Scientist: The target is the very short patch repair endonuclease from Pseudomonadota, possibly just one domain of it.
Target sequence: MSDTLSVLERSRLMSRIHSKDTQPEMIVRRIAHKDGYRYRLHVGDLPGKPDLVFPSRRKVIFVHGCFWHGHDGCALAHQPQSNQEFWLAKLKGNKLRDSSALEQLAILGWKALVIWECELKDTDAVQRKIRSFLD
Starting minibinder, 68 residues: PVRIKDIRVDDGMVAMIAEDGHMAMMPISPEMQEKLSMAARGEPLSEETGQKIDAVFRELIRQLEAQQ

This is the structural model for those sequences.
């Protein structure tokens, strides 16, 4: 009945986890907060469940992981050598949901900015992009 | 033994990518997604949560080994 990983094995695997909530979204939140923009998190009523919502400005920001959302030409959008049929179907579905959410938001009068995980290596550029979008 | 390069968690899915480029994937509940995110942040996990995460990791490893 011992089907658990050793402490060392678990620790090694957990160190490999890259999650949306660990860095990219938090960096964008800190930039917006530092610059004084008031936002809401996880407003579930909006198409695509945007990561940051600016109700008074009718603007939203999505923070996309390059792997899960398929950032074209990006090294972080690694293409696996196996399970390609399943992976491509999942990626196509994600891309269709992303496009649909942007269209639905536009119909509702919202403007949207997408910030990709790979852009966060240059936080000054992201900060300028956010200011330009929100002002 | 399979060497793990990366584990990605988002949108109700977990993907485990081996050093040789093979990948295993499985759907996960919103609760499990949060638990994996907590683990990634280094937050303390209960023994029960750790066991549930182990089950996910072992299933993904099993899938990768089946591809070898």
């Amino acid at each position: 009945m011992s089907d658990t990983l050793s402490v060392l094995e678990r620790s090694r695997l957990m160190s490999r986890i890259h999650s949306k909530d660990t860095q990219p979204e938090m960096i964008v939140r800190r930039i917006a907060h530092k610059d004084g923009y008031r936002y809401r998190l996880h407003v579930g009523d909006l198409p695509g469940k945007p990561d940051l919502v600016f109700p008074s400005r009718r603007k939203v920001i999505f923070v996309h992981g390059c792997f899960w959302h398929g950032h074209d030409g990006c090294a972080l959008a690694h293409q696996p050598q196996s399970n390609q049929e399943f992976w491509l179907a999942k990626l196509k579905g994600n891309k269709l949901r992303d496009s649909s959410a942007l269209e639905q938001l536009a119909i509702l009068g919202w403007k949207a900015l997408v910030i990709w995980e790979c852009e966060l290596k240059d936080t000054d550029a992201v900060q300028r992009k956010i200011r330009s979008f929100l002002d | 033994p399979v060497r793990i390069k990366d584990i990605r968690v988002d949108d109700g899915m977990v993907a485990m990518i081996a050093e040789d480029g093979h990948m295993a994937m499985m759907p996960i509940s919103p609760e499990m997604q949060e638990k994996l995110s907590m683990a990634a942040r280094g937050e303390p996990l209960s023994e029960e949560t750790g066991q549930k995460i182990d089950a996910v990791f072992r299933e993904l490893i099993r899938q990768l080994e089946a591809q070898q």
The complexes we discuss are computed models, and each verdict on binding comes from scoring their interfaces, not from a measurement. The first round combines D6E + I17V + F57Y. In the starting design, D6 on strand 1 only grazes the target's R16 and H18, I17 on strand 2 packs against target F67, and F57 on helix 2 sits against target L5, L13 and M14. What happens?

Colleague: Predicted affinity falls, so the starting design remains the baseline. The model no longer settles on a placement for the binder, which leaves no new contacts to read. All three mutations are modest in size, and nothing here says which one does the harm.

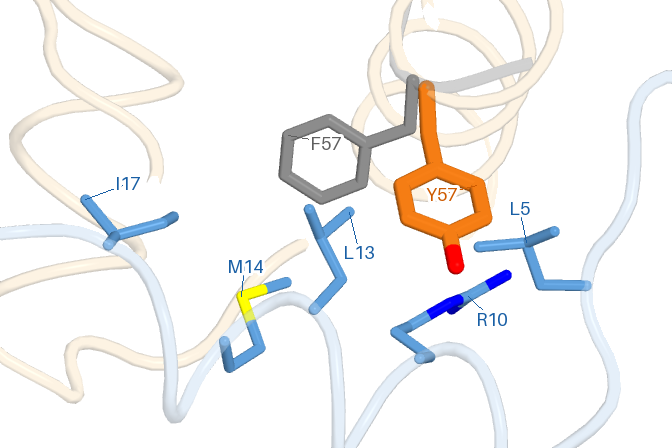
F57Y on the binder, old side chain gray and new one orange, with target residues L5, R10, L13, M14 and I17 in blue. Throughout, dashed lines are the polar contacts of just the one model drawn; the text counts only contacts that most of the models share.

Scientist: Next is R8Y + D54E. R8, on strand 1, packs on the target's H18, F67 and W68 and forms a salt bridge with target E117. D54, on helix 2, packs on target T4 and L5, bonds to L5's backbone and pairs with target R10. Does changing both help?

Colleague: Yes, the pair is predicted to strengthen binding, and both mutations are carried forward. Y8 keeps the packing on H18, F67 and W68 and adds packing and a hydrogen bond to target H78. E54 still pairs with R10 and touches L5, but loses T4. A likely reason is that an aromatic, polar side chain suits this patch of rings better than a charged one, though the two changes aren't separated.

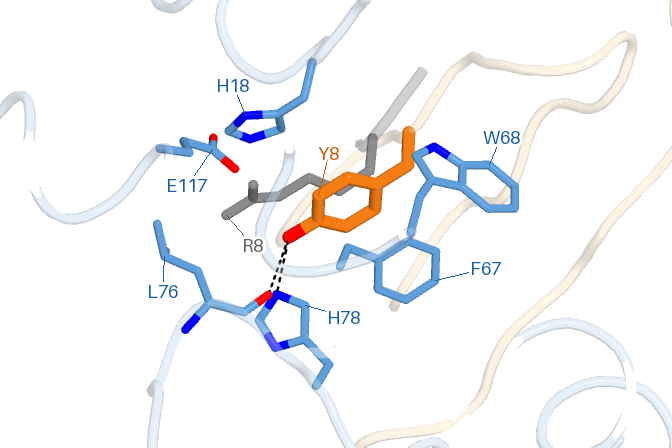
R8Y on the binder, with target residues H18, F67, W68, L76, H78 and E117.

Scientist: Now a single mutation, M13Q. M13 is on strand 2 and packs on the target's W68. Is a polar side chain tolerated there?

Colleague: It is, but no more than that: predicted affinity stays about level, and M13 remains in the baseline. Q13 gives up the packing on W68 for a hydrogen bond to target K90. Elsewhere, D11 loses its salt bridge with K90, and M23's backbone loses its bonds to target S82 and N83. The gain and the losses probably offset each other.

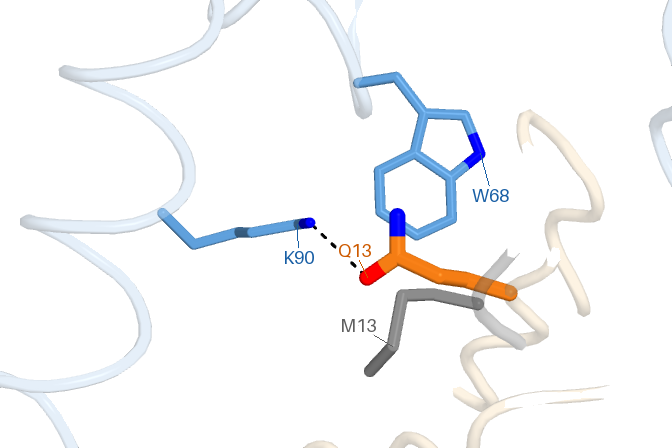
M13Q on the binder, with target residues W68 and K90.

Scientist: Then Y8I + D20M + F57W. Y8 has the H78 bond and the aromatic packing you described. D20, in a loop, bonds through its backbone to target Q81, and F57 now reaches target I17 as well as L5, L13 and M14.

Colleague: This trio is predicted to weaken binding, so the baseline stands. The binder takes up a different pose: I8 lands on target Q81, M20 on W68, and W57 on P80, S82, N83 and W87. Isoleucine cannot make the side-chain bond that tyrosine made to H78, which may contribute, but with the whole pose moved, no single mutation can be blamed.

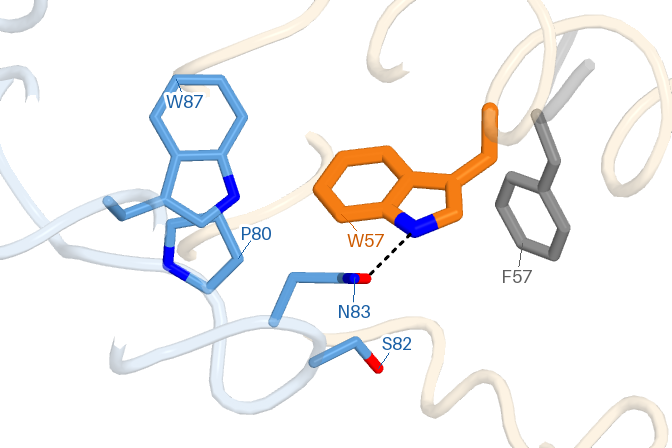
F57W, with the old binder laid onto the new pose, and target residues P80, S82, N83 and W87.

Scientist: What about H22N + M23Q + E54W? On strand 3, H22 just brushes the target's Q81 and S82, while M23 packs on F67, P80 and W87 and its backbone bonds to S82 and N83. E54 pairs with R10 and packs on L5.

Colleague: Predicted affinity falls, and none of the three is kept. Q23 holds on to P80 and bonds to the backbone of target Q79, but loses F67 and W87. W54 packs on L5, R10 and L13 without the salt bridge. Losing greasy contact at 23 and a charge pair at 54 would fit the result, though the round can't weigh one against the other.

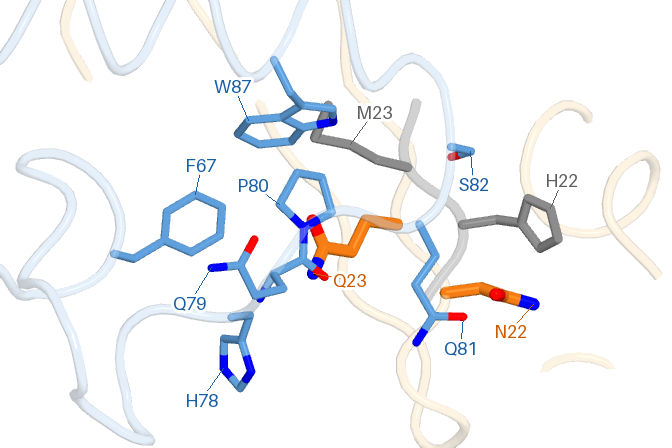
M23Q and H22N on the binder, with target residues F67, H78, Q79, P80, Q81, S82 and W87.

Scientist: Turning to S37I + R41K + L45N: S37, on helix 1, hydrogen-bonds to the target's S19. R41, on the same helix, packs on target T22 and bonds to the backbone of D21. L45, in the following loop, packs on target M14.

Colleague: Here the predicted loss is large, and the baseline is unchanged. The model finds no dependable placement, so there are no new contacts to compare. Isoleucine can't replace the serine's hydrogen bond, and asparagine is a poor match for greasy M14; either could matter.

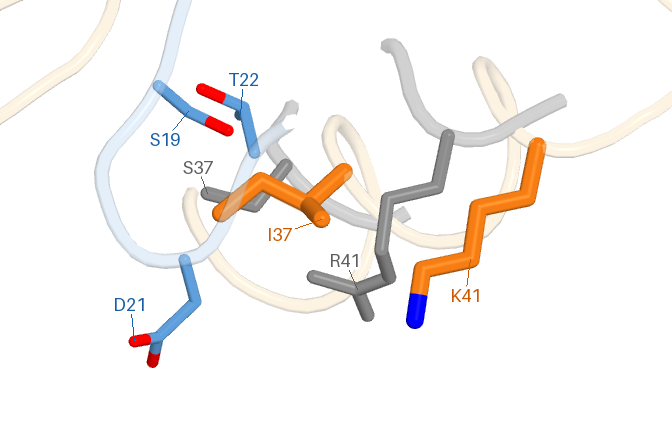
R41K and S37I on the binder, with target residues S19, D21 and T22.

Scientist: Helix 1 again, with P27T + S37D + R41E. P27, on strand 3, has no steady contact with the target. S37 and R41 are as before. Do two acids near target D21 cause trouble?

Colleague: Surprisingly little. Binding is predicted to be essentially unchanged, and the baseline keeps its original residues. D37 retains the bond to S19 and E41 still packs on T22, yet both place negative charge close to D21. The retained contacts may make up for that repulsion.

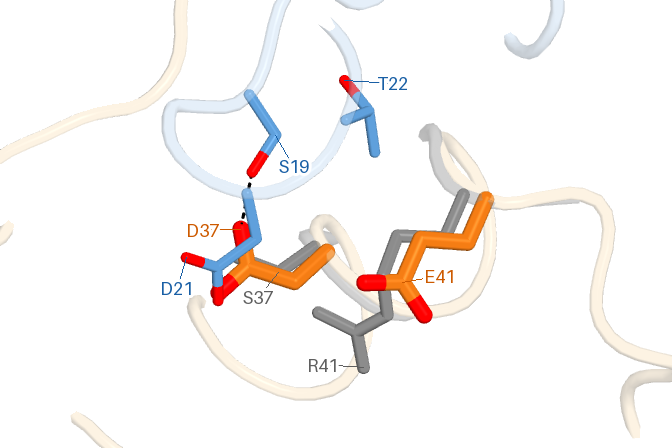
S37D and R41E on the binder, with target residues S19, D21 and T22.

Scientist: Next, Y8W + D10L + G21Q. Y8 packs on the target's H18, F67, W68 and H78 and bonds to H78. D10, also on strand 1, packs on W68. G21, on strand 3, makes a backbone pairing with Q81.

Colleague: Predicted affinity drops steeply, and all three are discarded. The binder has no reliable position in the model, so the contacts can't show which substitution is at fault. Even an aromatic replacement at 8 doesn't rescue this combination.

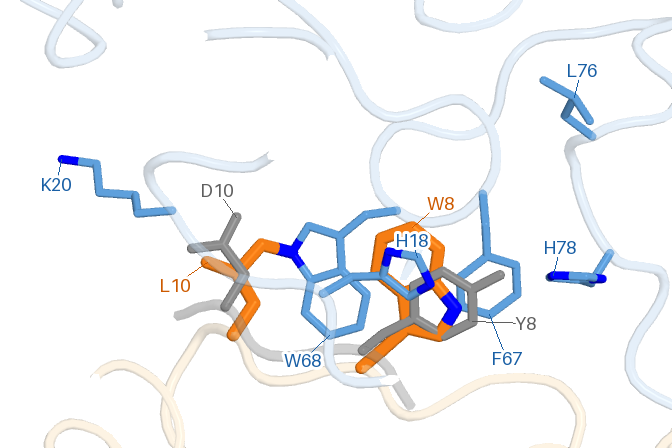
Y8W and D10L on the binder, with target residues H18, K20, F67, W68, L76 and H78.

Scientist: And I4L + E54K + F57K? I4, in a loop, packs on target L13 and bonds through its backbone to R12. E54 pairs with R10, and F57 sits among L5, L13, M14 and I17.

Colleague: That is predicted to weaken binding severely, so nothing carries over. Again the model can't place the binder with confidence. The lysines are the likelier problem: one would set positive charge against R10, the other would bring charge into a greasy cluster. That is inference, since the three were changed together.

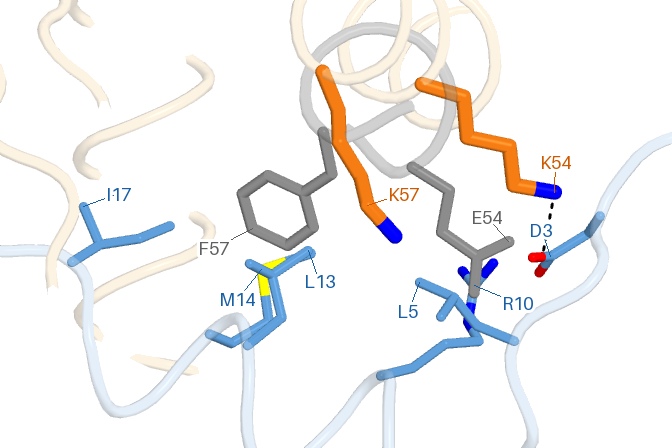
E54K and F57K on the binder, with target residues D3, L5, R10, L13, M14 and I17.

Scientist: M13Q returns, now as M13Q + I17V + R41L. M13 packs on the target's W68, I17 on F67, and R41 on T22 with its bond to the backbone of D21.

Colleague: This time predicted affinity rises, and all three join the baseline. Q13 keeps W68 and bonds to K90, V17 touches both F67 and H78, and L41 still packs on T22 but loses the D21 bond. M13Q alone made no real difference, so the gain probably needs I17V, R41L or the combination. The round doesn't say which.

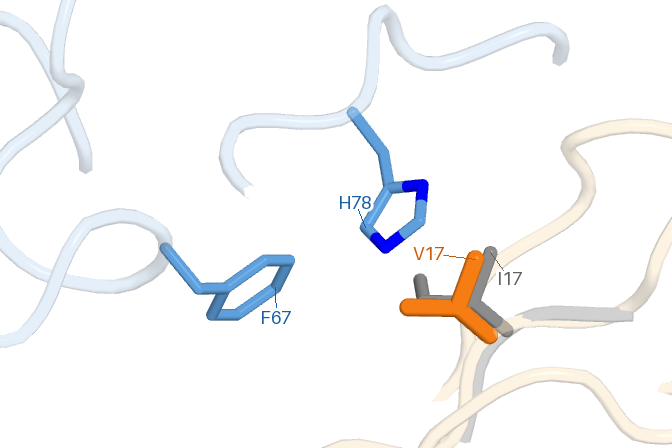
I17V on the binder, with target residues F67 and H78.

Scientist: Now E19D by itself. E19 is in a loop with no steady contact to the target.

Colleague: No real change is predicted, and E19 stays. D19 doesn't touch the target either, and the charge is the same, so a flat result is unsurprising.

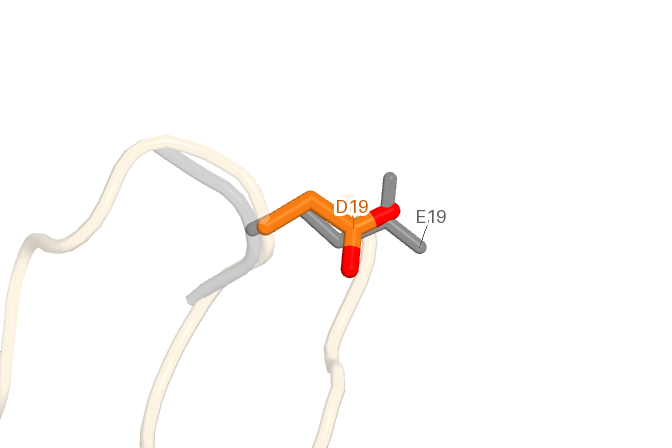
E19D on the binder, with no target residue close enough to be drawn.

Scientist: How about D6Y + V9Q + G21Q? D6 now forms a salt bridge with the target's R16, and bonds to and packs on H18. V9, its neighbor on strand 1, pairs backbone to backbone with H18 and packs on S19. G21 has its backbone pairing with Q81.

Colleague: Binding is predicted to be much weaker, leaving the baseline as it was. There is no trustworthy pose to inspect. Tyrosine lacks the negative charge that D6 offers R16, which may be part of the cause, but V9Q and G21Q are in the mix too.

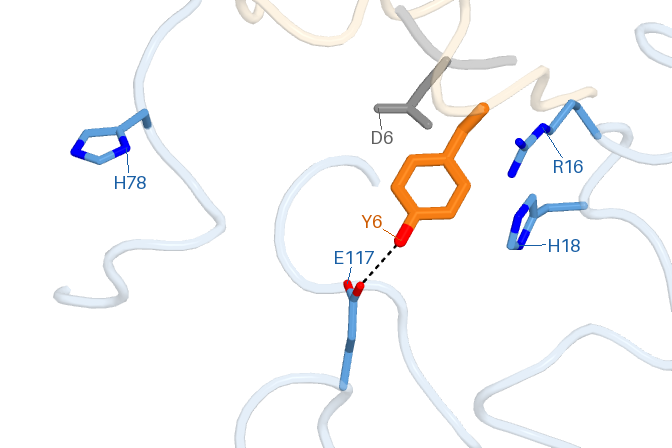
D6Y on the binder, with target residues R16, H18, H78 and E117.

Scientist: Then M23L + S37A. M23 currently packs on the target's F67, H78, Q79, P80 and W87, and S37 has its bond to S19.

Colleague: The pair is predicted to weaken binding, and both originals remain. L23 packs only on P80 and W87, although its backbone regains bonds to S82 and N83. A37 merely skims S19 and T22. The lost packing at 23 and the lost polar contact at 37 both point the same way, so the blame stays shared.

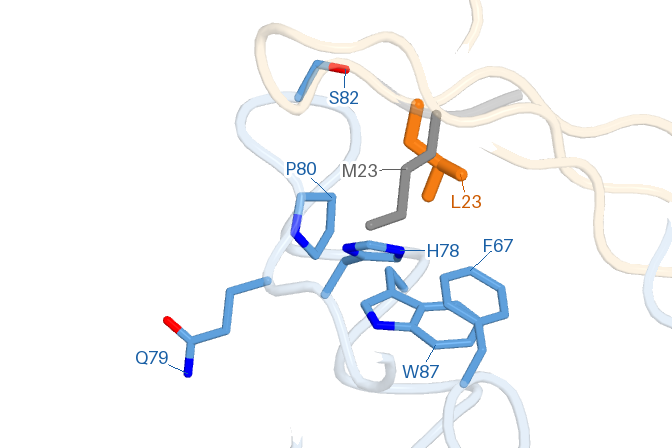
M23L on the binder, with target residues F67, H78, Q79, P80, S82 and W87.

Scientist: What if position 37 changes alone, to S37N? The serine's contact is that hydrogen bond to target S19.

Colleague: Predicted affinity rises, and N37 enters the baseline. It keeps the bond to S19 and also packs on target T22. As the only mutation in the round, it earns the credit; the likely reason is that asparagine is larger than serine while still polar.

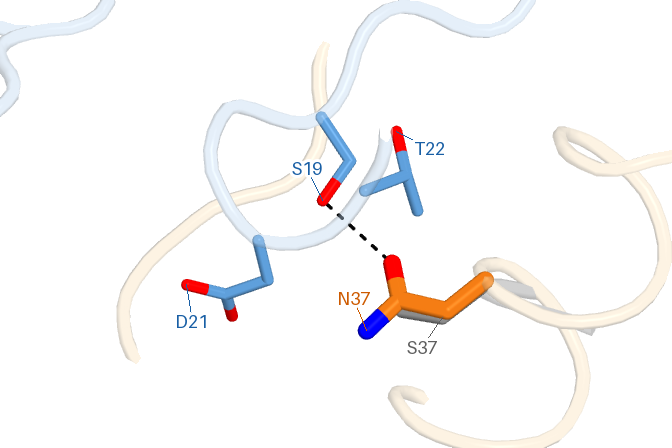
S37N on the binder, with target residues S19, D21 and T22.

Scientist: With the baseline updated, E19D is tried again. E19 still has no steady target contact.

Colleague: The prediction is flat once more, and E19 is retained. D19 makes no steady contact either, so the interface gives it little to act on.

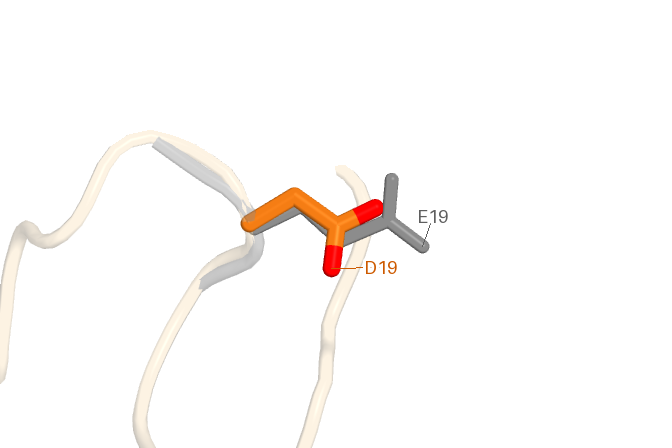
E19D on the updated baseline, with no target residue close enough to be drawn.

Scientist: Next, I4Q + I7V + Y8V, all near the start of the chain. I4 packs on the target's L13 and bonds through its backbone to R12. I7 packs on L13 and I17 and pairs by backbone with R16 and H18. Y8 has its aromatic packing, the H78 bond and a backbone bond to W68.

Colleague: Predicted affinity falls, and the baseline holds. The backbone bonds survive, but Q4 and V7 both lose L13, and V8 packs on F67 alone, without the H78 bond. Smaller or more polar side chains probably cover this greasy, aromatic surface less well.

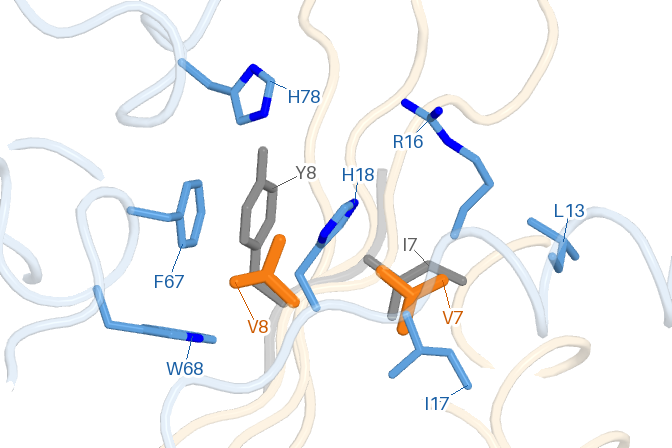
Y8V and I7V on the binder, with target residues L13, R16, I17, H18, F67, W68 and H78.

Scientist: Now D20N + P27T + E43K. D20 makes only slight contact with the target's Q81 by this stage, and P27 and E43, the latter in a loop, have no steady contact.

Colleague: The trio is predicted to strengthen binding, so all three are carried forward. N20 still only grazes Q81, and T27 and K43 touch nothing steadily. Nearby, H22 now packs on Q81, and M23's backbone bonds to S82 while its packing on Q79 goes. Those small shifts don't really explain the gain.

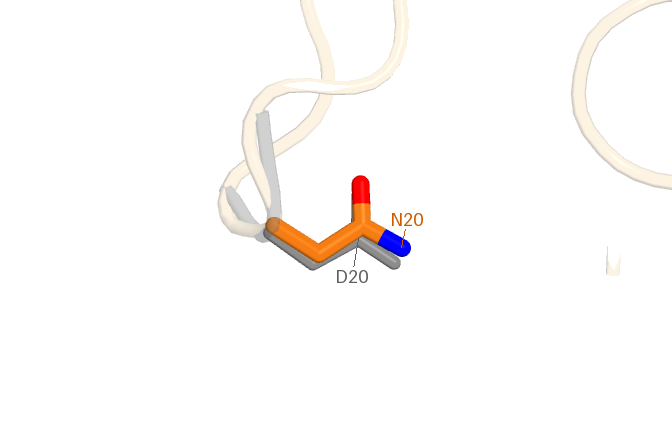
D20N on the binder, with no target residue close enough to be drawn.

Scientist: And Y8Q + A40M + E54W? Y8 is as before. A40, on helix 1, packs on the target's I17. E54 packs on T4, L5 and R10, pairs with R10 and bonds to L5's backbone.

Colleague: A large drop in predicted affinity, and the baseline stays put. Q8 keeps F67 and W68 but loses H18 and the H78 bond. W54 is left with L5 alone. M40 actually gains contact with H18 and S19, so extra packing there doesn't compensate. Losing the aromatic ring at 8 and the negative charge at 54 are the likely costs.

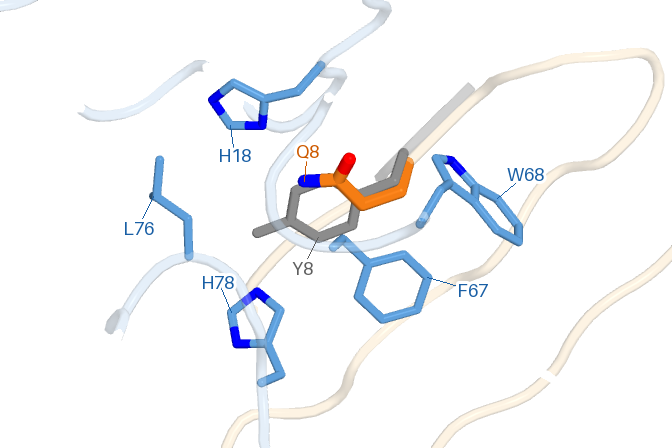
Y8Q on the binder, with target residues H18, F67, W68, L76 and H78.

Scientist: Which design comes out best overall?

Colleague: The baseline set by D20N + P27T + E43K. It also carries R8Y, D54E, M13Q, I17V, R41L and S37N, and its predicted affinity is far above the starting design's.
Best design: PVRIKDIYVDDGQVAMVAENGHMAMMTISPEMQEKLNMAALGKPLSEETGQKIEAVFRELIRQLEAQQ

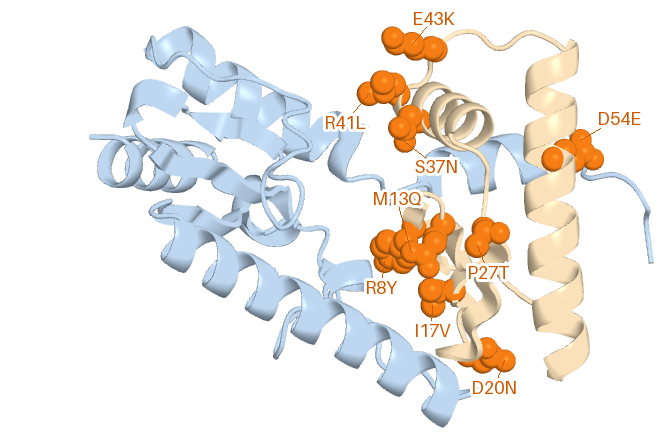
The whole final complex, target pale blue and binder pale orange, with side chains that differ from the start as orange spheres.

Scientist: So what does this target want from a binder?

Colleague: The predictions favor an aromatic side chain that can also hydrogen-bond at position 8, facing the target's H18, F67, W68 and H78. Tyrosine came in with a gain, while isoleucine, tryptophan, valine and glutamine all appeared in losing combinations. At 54 they favor an acid opposite R10; tryptophan and lysine both fared badly in company.

Greasy side chains seem to belong at 4, 7 and 57, against L13 and its neighbors, and at 23, against F67, P80 and W87. Substitutes there never helped, though always in mixed rounds. Position 37 gives the cleanest lesson: a polar side chain that reaches both S19 and T22, with asparagine better than serine when tested alone. Position 13 accepts glutamine beside W68 and K90.

Scientist: And what should a designer avoid?

Colleague: Positive charge near R10, charge in the greasy cluster around 57, and, more tentatively, changes at D6 and G21, which featured only in losing rounds. Context matters as well: I17V sat in one losing set and one winning set. And since D20N + P27T + E43K improved the prediction with little direct contact, the visible interface doesn't explain everything.